# A helical minibinder on the strands of an AP2-like integrase domain

An arginine stood out on the strands of the target, an AP2-like integrase N-terminal domain-containing protein from Bacillota. It offered a binder a positive charge, hydrogen-bond donors and a long side chain to lean against.

Target sequence: MSAYKDKTQGTWYVSFRYVDWTGKKTQKLKRGFKTKKEALNYEKEFIRKTAADMKMEMNSFIQIYFE

Starting minibinder, 93 residues: SSKAINRMIYDATQAFSDALERFDRELGQPRPDLAKGDRILRDLEVLKAQIFVLLGQMSPEDREEEERLAKELISSFEESKAQFAAIKARRAQ

All structures and effects on binding described here were computed, and are presumably fair estimates, but none was measured.

That arginine, Arg31, met binder Tyr10, Thr13 and Gln14 from helix 1 and Glu66 from helix 3. These two helices lay against the target's strands, while helix 2 stayed out of the interface. Each variant was made from the best design up to that point, called the parent sequence.

## 1. Asp24Asn

The swap Asp24Asn, in helix 1, strengthened the modelled interaction. The aspartate had formed a salt bridge with target Lys24 and a hydrogen bond with target Thr26. Asparagine kept the hydrogen bond and still rested against the lysine. A neutral amide may have suited this spot because the target's acidic Asp20 lay nearby. The variant became the parent sequence.

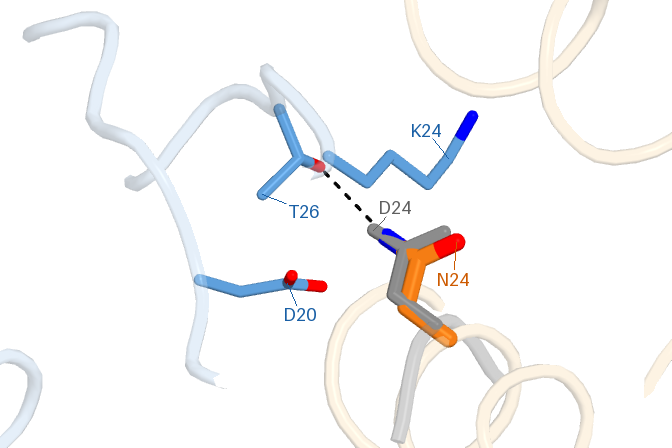
Binder Asp24Asn near target Asp20, Lys24 and Thr26, with the old side chain gray, the new one orange and target residues blue. Here and below, any dashes link polar atoms that lie close in one sampled model; only those that persist from model to model count as bonds in the text.

## 2. Asp18Ile and Glu79Leu

With Asp18Ile in helix 1 and Glu79Leu in helix 3, the modelled interaction became far weaker. Binder Asp18 had paired with target Lys28, and binder Glu79 with target Arg17. Hydrocarbon side chains cannot balance those positive charges, which may explain the loss, but the variant could not be placed reliably and neither swap was tested alone. Both were discarded.

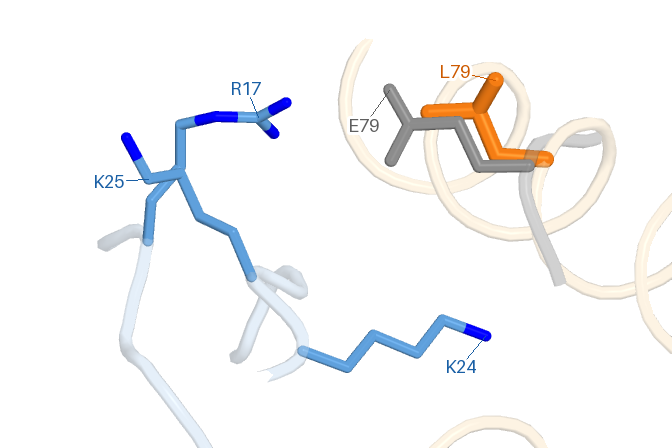
Binder Glu79Leu with target Arg17, Lys24 and Lys25.

## 3. Leu41Ala and Glu72Asp

Combining Leu41Ala and Glu72Asp left the modelled interaction about the same. Binder position 41, in helix 2, had no lasting contact with the target in either form. In helix 3, the shorter Asp72 still lay against target Gln27 but gave up the hydrogen bond to target Ser15. The bond from binder Arg68 to target Tyr13 also disappeared, suggesting that neither was essential. The parent sequence was retained.

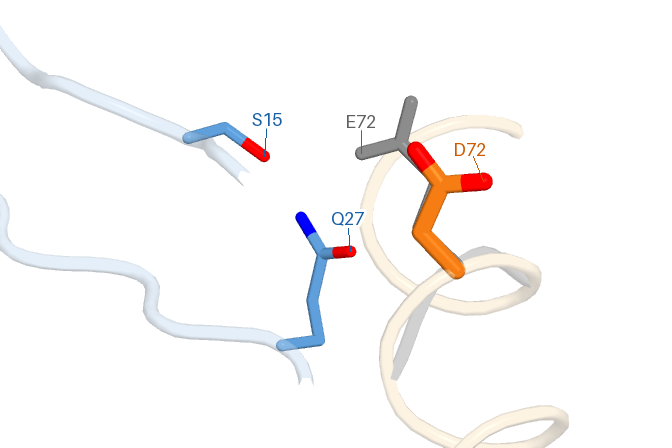
Binder Glu72Asp beside target Ser15 and Gln27.

## 4. Ser76Asn

Ser76Asn, in helix 3, made no appreciable difference to the modelled interaction. Serine had hydrogen-bonded to target Thr26 and the backbone of Gln27. The larger amide bonded to the target backbone at Lys25 and Gln27 and touched Arg17. Elsewhere, binder Glu21 gained a hydrogen bond to target Tyr18, while binder Asp18 lost its salt bridge to target Lys28. Gains and losses may have cancelled, and the swap was not kept.

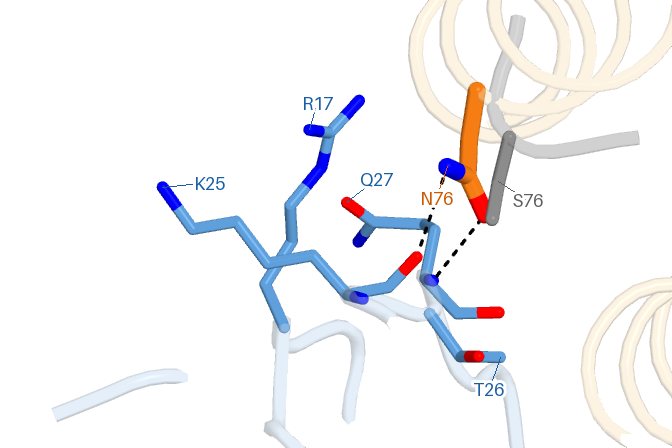
Binder Ser76Asn among target Arg17, Lys25, Thr26 and Gln27.

## 5. Tyr10Ala and Glu79Asn

After Tyr10Ala and Glu79Asn, the modelled interaction held steady. Alanine in helix 1 still touched target Gln9 and Arg31, although it lacked the tyrosine's hydrogen bond to the backbone of target Gly32. In helix 3, Asn79 gave up the salt bridge to target Arg17. New hydrogen bonds, from the backbone of binder Asn6 to target Gln9 and from binder Asn24 to target Lys24, perhaps compensated. Neither swap was carried forward.

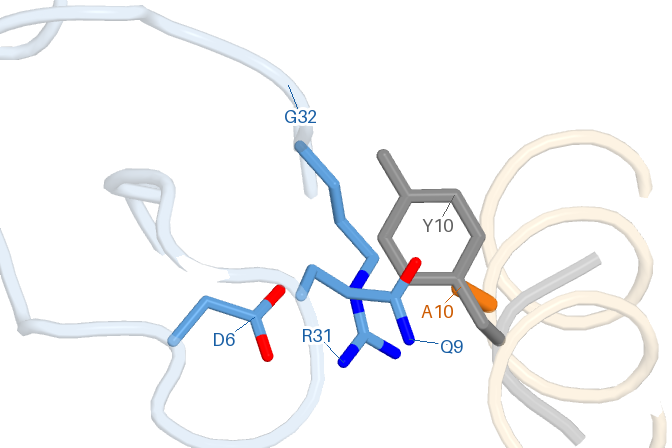
Binder Tyr10Ala with target Asp6, Gln9, Arg31 and Gly32.

## 6. Asp33Ser and Gln83Asn

Asp33Ser and Gln83Asn together produced a stronger modelled interaction. Binder position 33, in a loop, made no persistent target contact before or after. In helix 3, Gln83 had hydrogen-bonded to target Lys24, whereas Asn83 only grazed target Thr22.

The new contacts arose in helix 1, where binder Asn24 hydrogen-bonded to target Asp20 and binder Arg25 settled against target Trp21. Meanwhile, binder Glu79 lost its salt bridge to target Arg17. A small shift in the binder's seating could explain the gain, though it could not be assigned to either swap. Both entered the parent sequence.

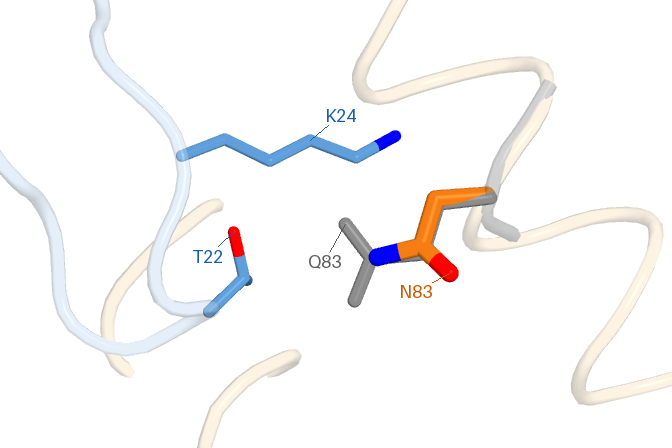
Binder Gln83Asn near target Thr22 and Lys24.

## 7. Ile9Asp and Glu72Asp

The pair Ile9Asp and Glu72Asp weakened the modelled interaction. Binder Asp72 again lost the bond to target Ser15. Position 9, in helix 1, had no stable target contact as either residue, yet its neighbours changed partners: binder Asn6 left target Thr8, binder Tyr10 left target Asp6 and Gln9, and binder Asp11 paired with target Arg31. Aspartate is charged and a poor helix former, so it may have unsettled this end of the helix. The variant was dropped.

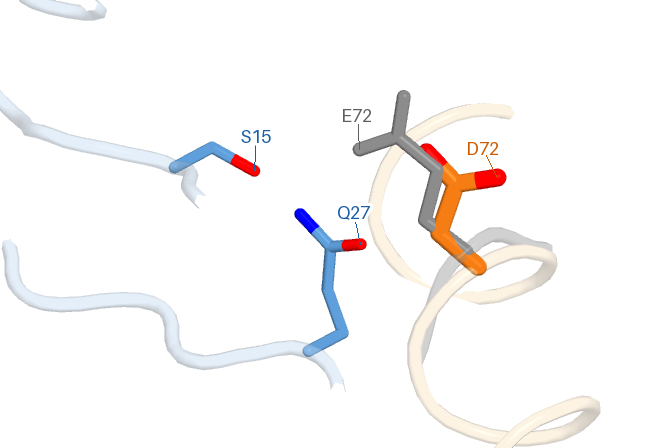
Binder Glu72Asp with target Ser15 and Gln27.

## 8. Ser2Ala

With Ser2Ala, the modelled interaction was essentially unchanged. Neither serine nor alanine engaged the target consistently from the start of helix 1, so the swap probably had little to act on. The parent sequence kept its serine.

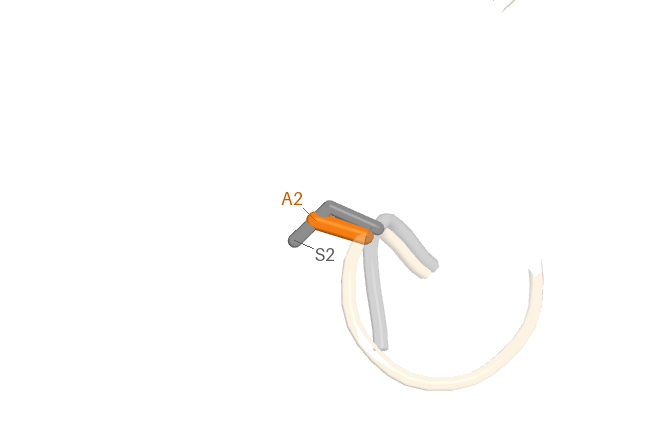
Binder Ser2Ala, with no target residue close enough to be drawn.

## 9. Tyr10Ala and Glu72Asp

When Tyr10Ala was combined with Glu72Asp, the modelled interaction grew weaker. Binder position 10 lost its contact with target Asp6 and its bond to the Gly32 backbone, and position 72 lost its bond to target Ser15. Farther along helix 1, Asn24 parted from target Asp20, and Arg25 lost the salt bridge it had made with target Glu57 in the parent sequence. Each swap had been tolerated in variant 3 or 5, so the cost seemed to depend on the pairing or on the newer parent. Neither was adopted.

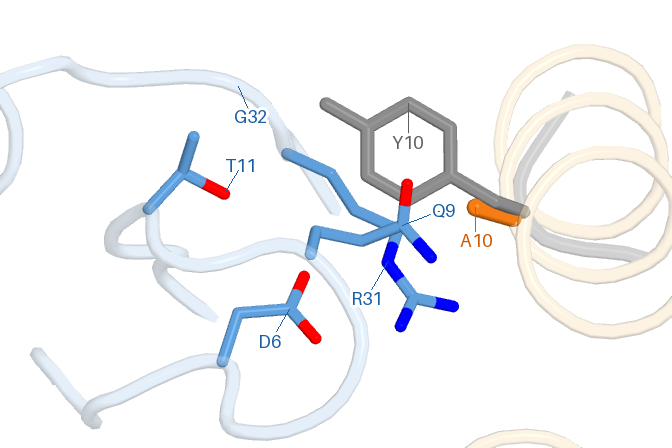
Binder Tyr10Ala among target Asp6, Gln9, Thr11, Arg31 and Gly32.

## 10. Glu72Asp

On its own, Glu72Asp left the modelled interaction much as it was. Aspartate, shorter by a methylene group, stayed against target Gln27 without bonding to target Ser15. That bond therefore appeared dispensable, and the losses in variants 7 and 9 probably came from the accompanying swaps, alone or in combination with this one. Glu72 remained in the parent sequence.

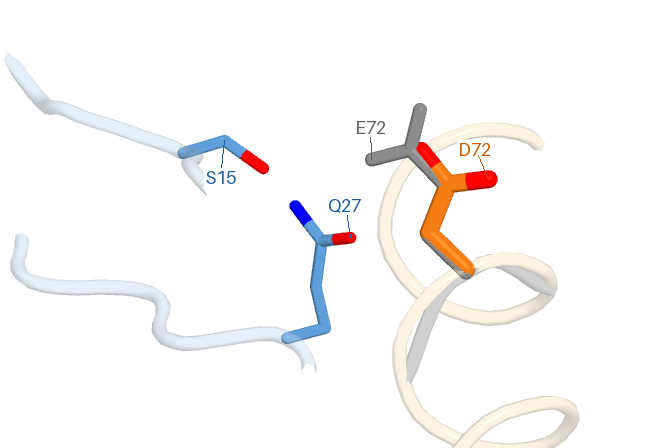
Target Ser15 and Gln27 beside the binder swap Glu72Asp.

## 11. Ile9Asp and Tyr10Ala

The adjacent helix 1 swaps Ile9Asp and Tyr10Ala gave a weaker modelled interaction. Binder Asp9 merely brushed target Arg31, and Ala10 lacked the tyrosine's contacts with target Asp6 and Gly32. As in variant 9, binder Asn24 and Arg25 lost hold of target Asp20 and Glu57, respectively. Changes near one end of the helix may thus have moved the other end, although the share of each swap was unresolved. Both were set aside.

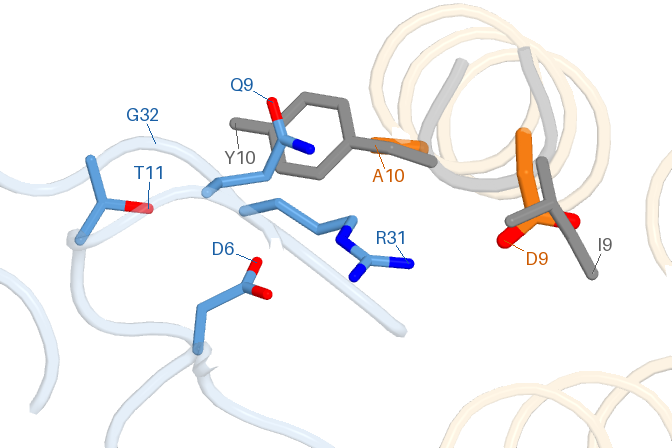
Binder Ile9Asp and Tyr10Ala with target Asp6, Gln9, Thr11, Arg31 and Gly32.

## 12. Glu21Arg and Glu66Gln

Glu21Arg and Glu66Gln weakened the modelled interaction greatly. In helix 1, Glu21 had formed a salt bridge with target Lys28 and lain against target Phe46. In helix 3, Glu66 had paired with target Arg31, despite sitting near the like charge of target Asp6. Reversing one charge and removing the other plausibly spoiled the match to this basic surface. No dependable arrangement of the complex emerged to show which mattered more, and the parent sequence stood.

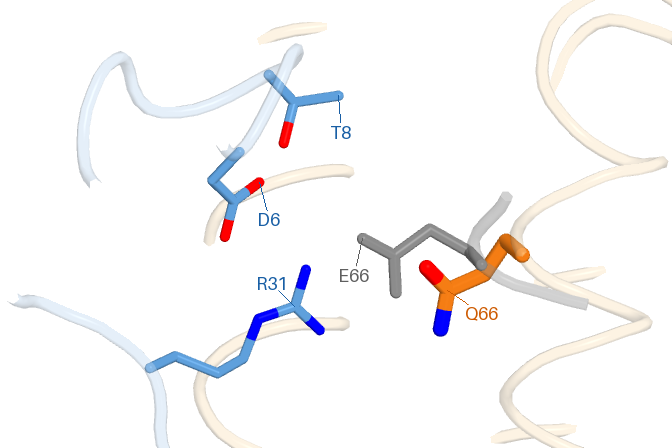
Binder Glu66Gln, with the variant laid onto the earlier design's pose, near target Asp6, Thr8 and Arg31.

## 13. Leu41Ala

Leu41Ala alone had no clear effect on the modelled interaction. As in variant 3, this helix 2 position formed no regular contact with the target, whether its side chain was large or small. The swap was not retained.

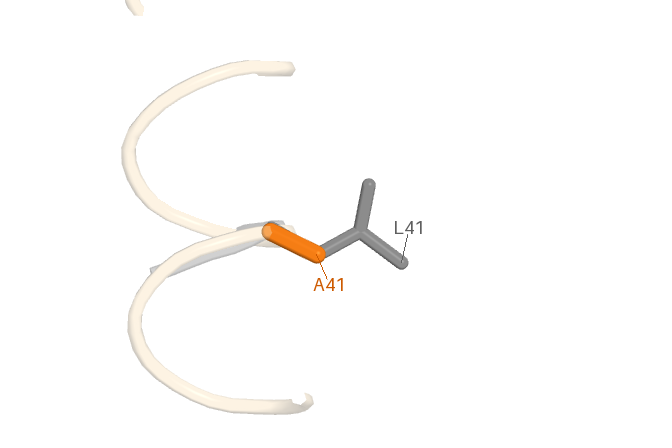
Binder Leu41Ala, with no target residue near enough to appear.

## 14. Glu72Asp and Asn83Ile

With Glu72Asp and Asn83Ile, both in helix 3, the modelled interaction stayed about level. Isoleucine nestled against target Thr22 and Lys24, where asparagine had only skimmed Thr22, and binder Ser80 gained a hydrogen bond to that lysine. The bonds from binder position 72 to target Ser15 and from binder Arg68 to target Tyr13 were lost. The added packing brought no evident net benefit, and the parent sequence was kept.

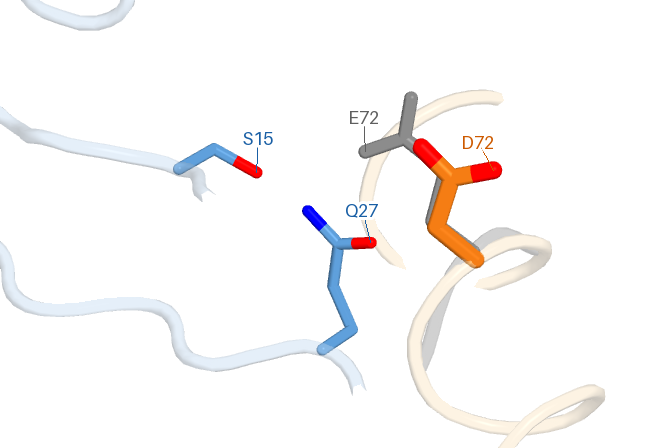
Binder Glu72Asp next to target Ser15 and Gln27.

## 15. Tyr10His and Arg25Asp

Introducing Tyr10His and Arg25Asp into helix 1 made the modelled interaction weaker. Histidine hydrogen-bonded to target Asp6 and Arg31 but lost the bond to the Gly32 backbone. Binder Asp25 hydrogen-bonded to target Trp21, replacing the arginine's packing against that residue and its salt bridge to target Glu57. Binder Asn24 also separated from target Asp20. An acid probably fitted poorly near these target carboxylates, but the histidine could also have contributed. The variant was not carried forward.

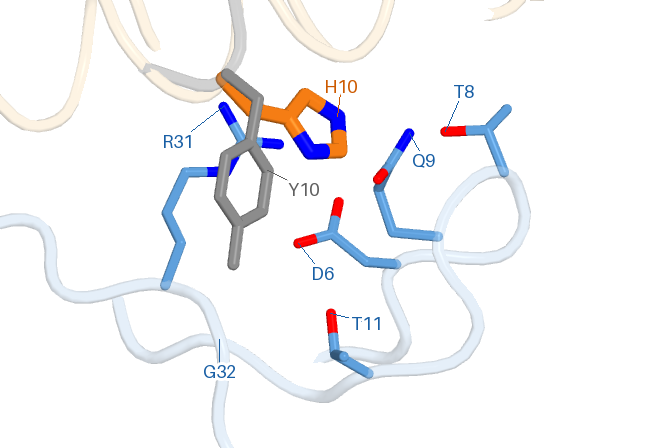
Binder Tyr10His among target Asp6, Thr8, Gln9, Thr11, Arg31 and Gly32.

## 16. Tyr10Phe and Leu69Ala

After Tyr10Phe and Leu69Ala, the modelled interaction was far weaker. Phenylalanine lay against target Gln9, Arg31 and Gly32 but had no hydroxyl for the backbone hydrogen bond. In helix 3, Leu69 had covered target Tyr13 and Leu29, whereas alanine scarcely reached Tyr13. Binder Asn24 and Arg25 again lost target Asp20 and Glu57. Since variants lacking the whole ring at position 10 had suffered less, the missing leucine was the likelier cause, though it was never tested alone. Both swaps were rejected.

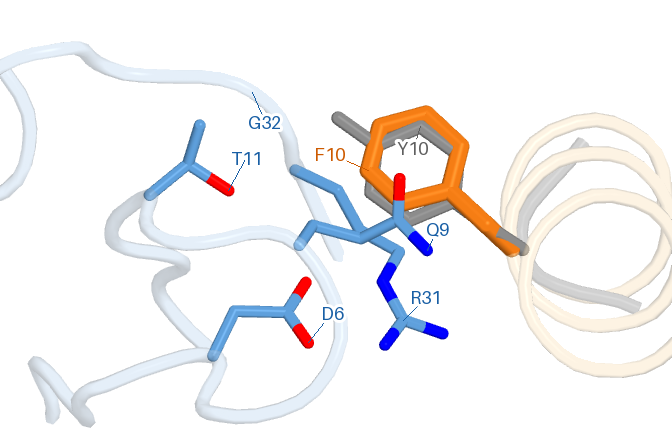
Binder Tyr10Phe with target Asp6, Gln9, Thr11, Arg31 and Gly32.

## The resulting design and the target's preferences

The best design was variant 6, which carried Asp24Asn, Asp33Ser and Gln83Asn. Its modelled interaction was far stronger than that of the starting design, and its interface was predicted with confidence.

Final sequence: SSKAINRMIYDATQAFSDALERFNRELGQPRPSLAKGDRILRDLEVLKAQIFVLLGQMSPEDREEEERLAKELISSFEESKANFAAIKARRAQ

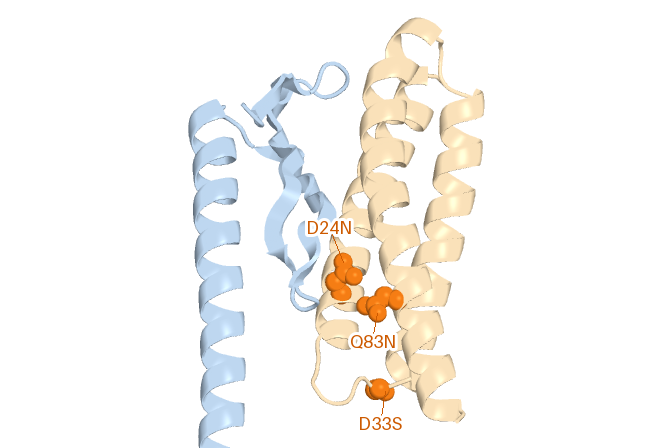
The whole final complex, with the target pale blue, the binder pale orange and the side chains that differ from the start as orange spheres.

The predictions favored a hydrophobic centre flanked by complementary charges. Binder Leu69 and Leu73 covered target Leu29 and its neighbours Tyr13 and Gln27. Acids at binder positions 18 and 21 met target Lys28, and another at 66 met Arg31. The polar binder residues Thr13, Gln14 and Ser17, which were never varied, joined Ser76 in hydrogen-bonding along the target's strand, largely to its backbone.

Along helix 1, the predictions preferred asparagine to aspartate at position 24, the only gain traced to a single swap. Paired swaps gave more tentative support to Arg25 against target Trp21 and Glu57, and to Tyr10 against target Arg31 and Gly32. Binder positions 2, 41, 72, 76 and 83 tolerated the swaps tried.

The changes to avoid, all inferred from paired swaps, were aspartate at binder position 9 or 25, a shortened side chain at 69, and the removal or reversal of the acidic charges facing target Lys28 and Arg31.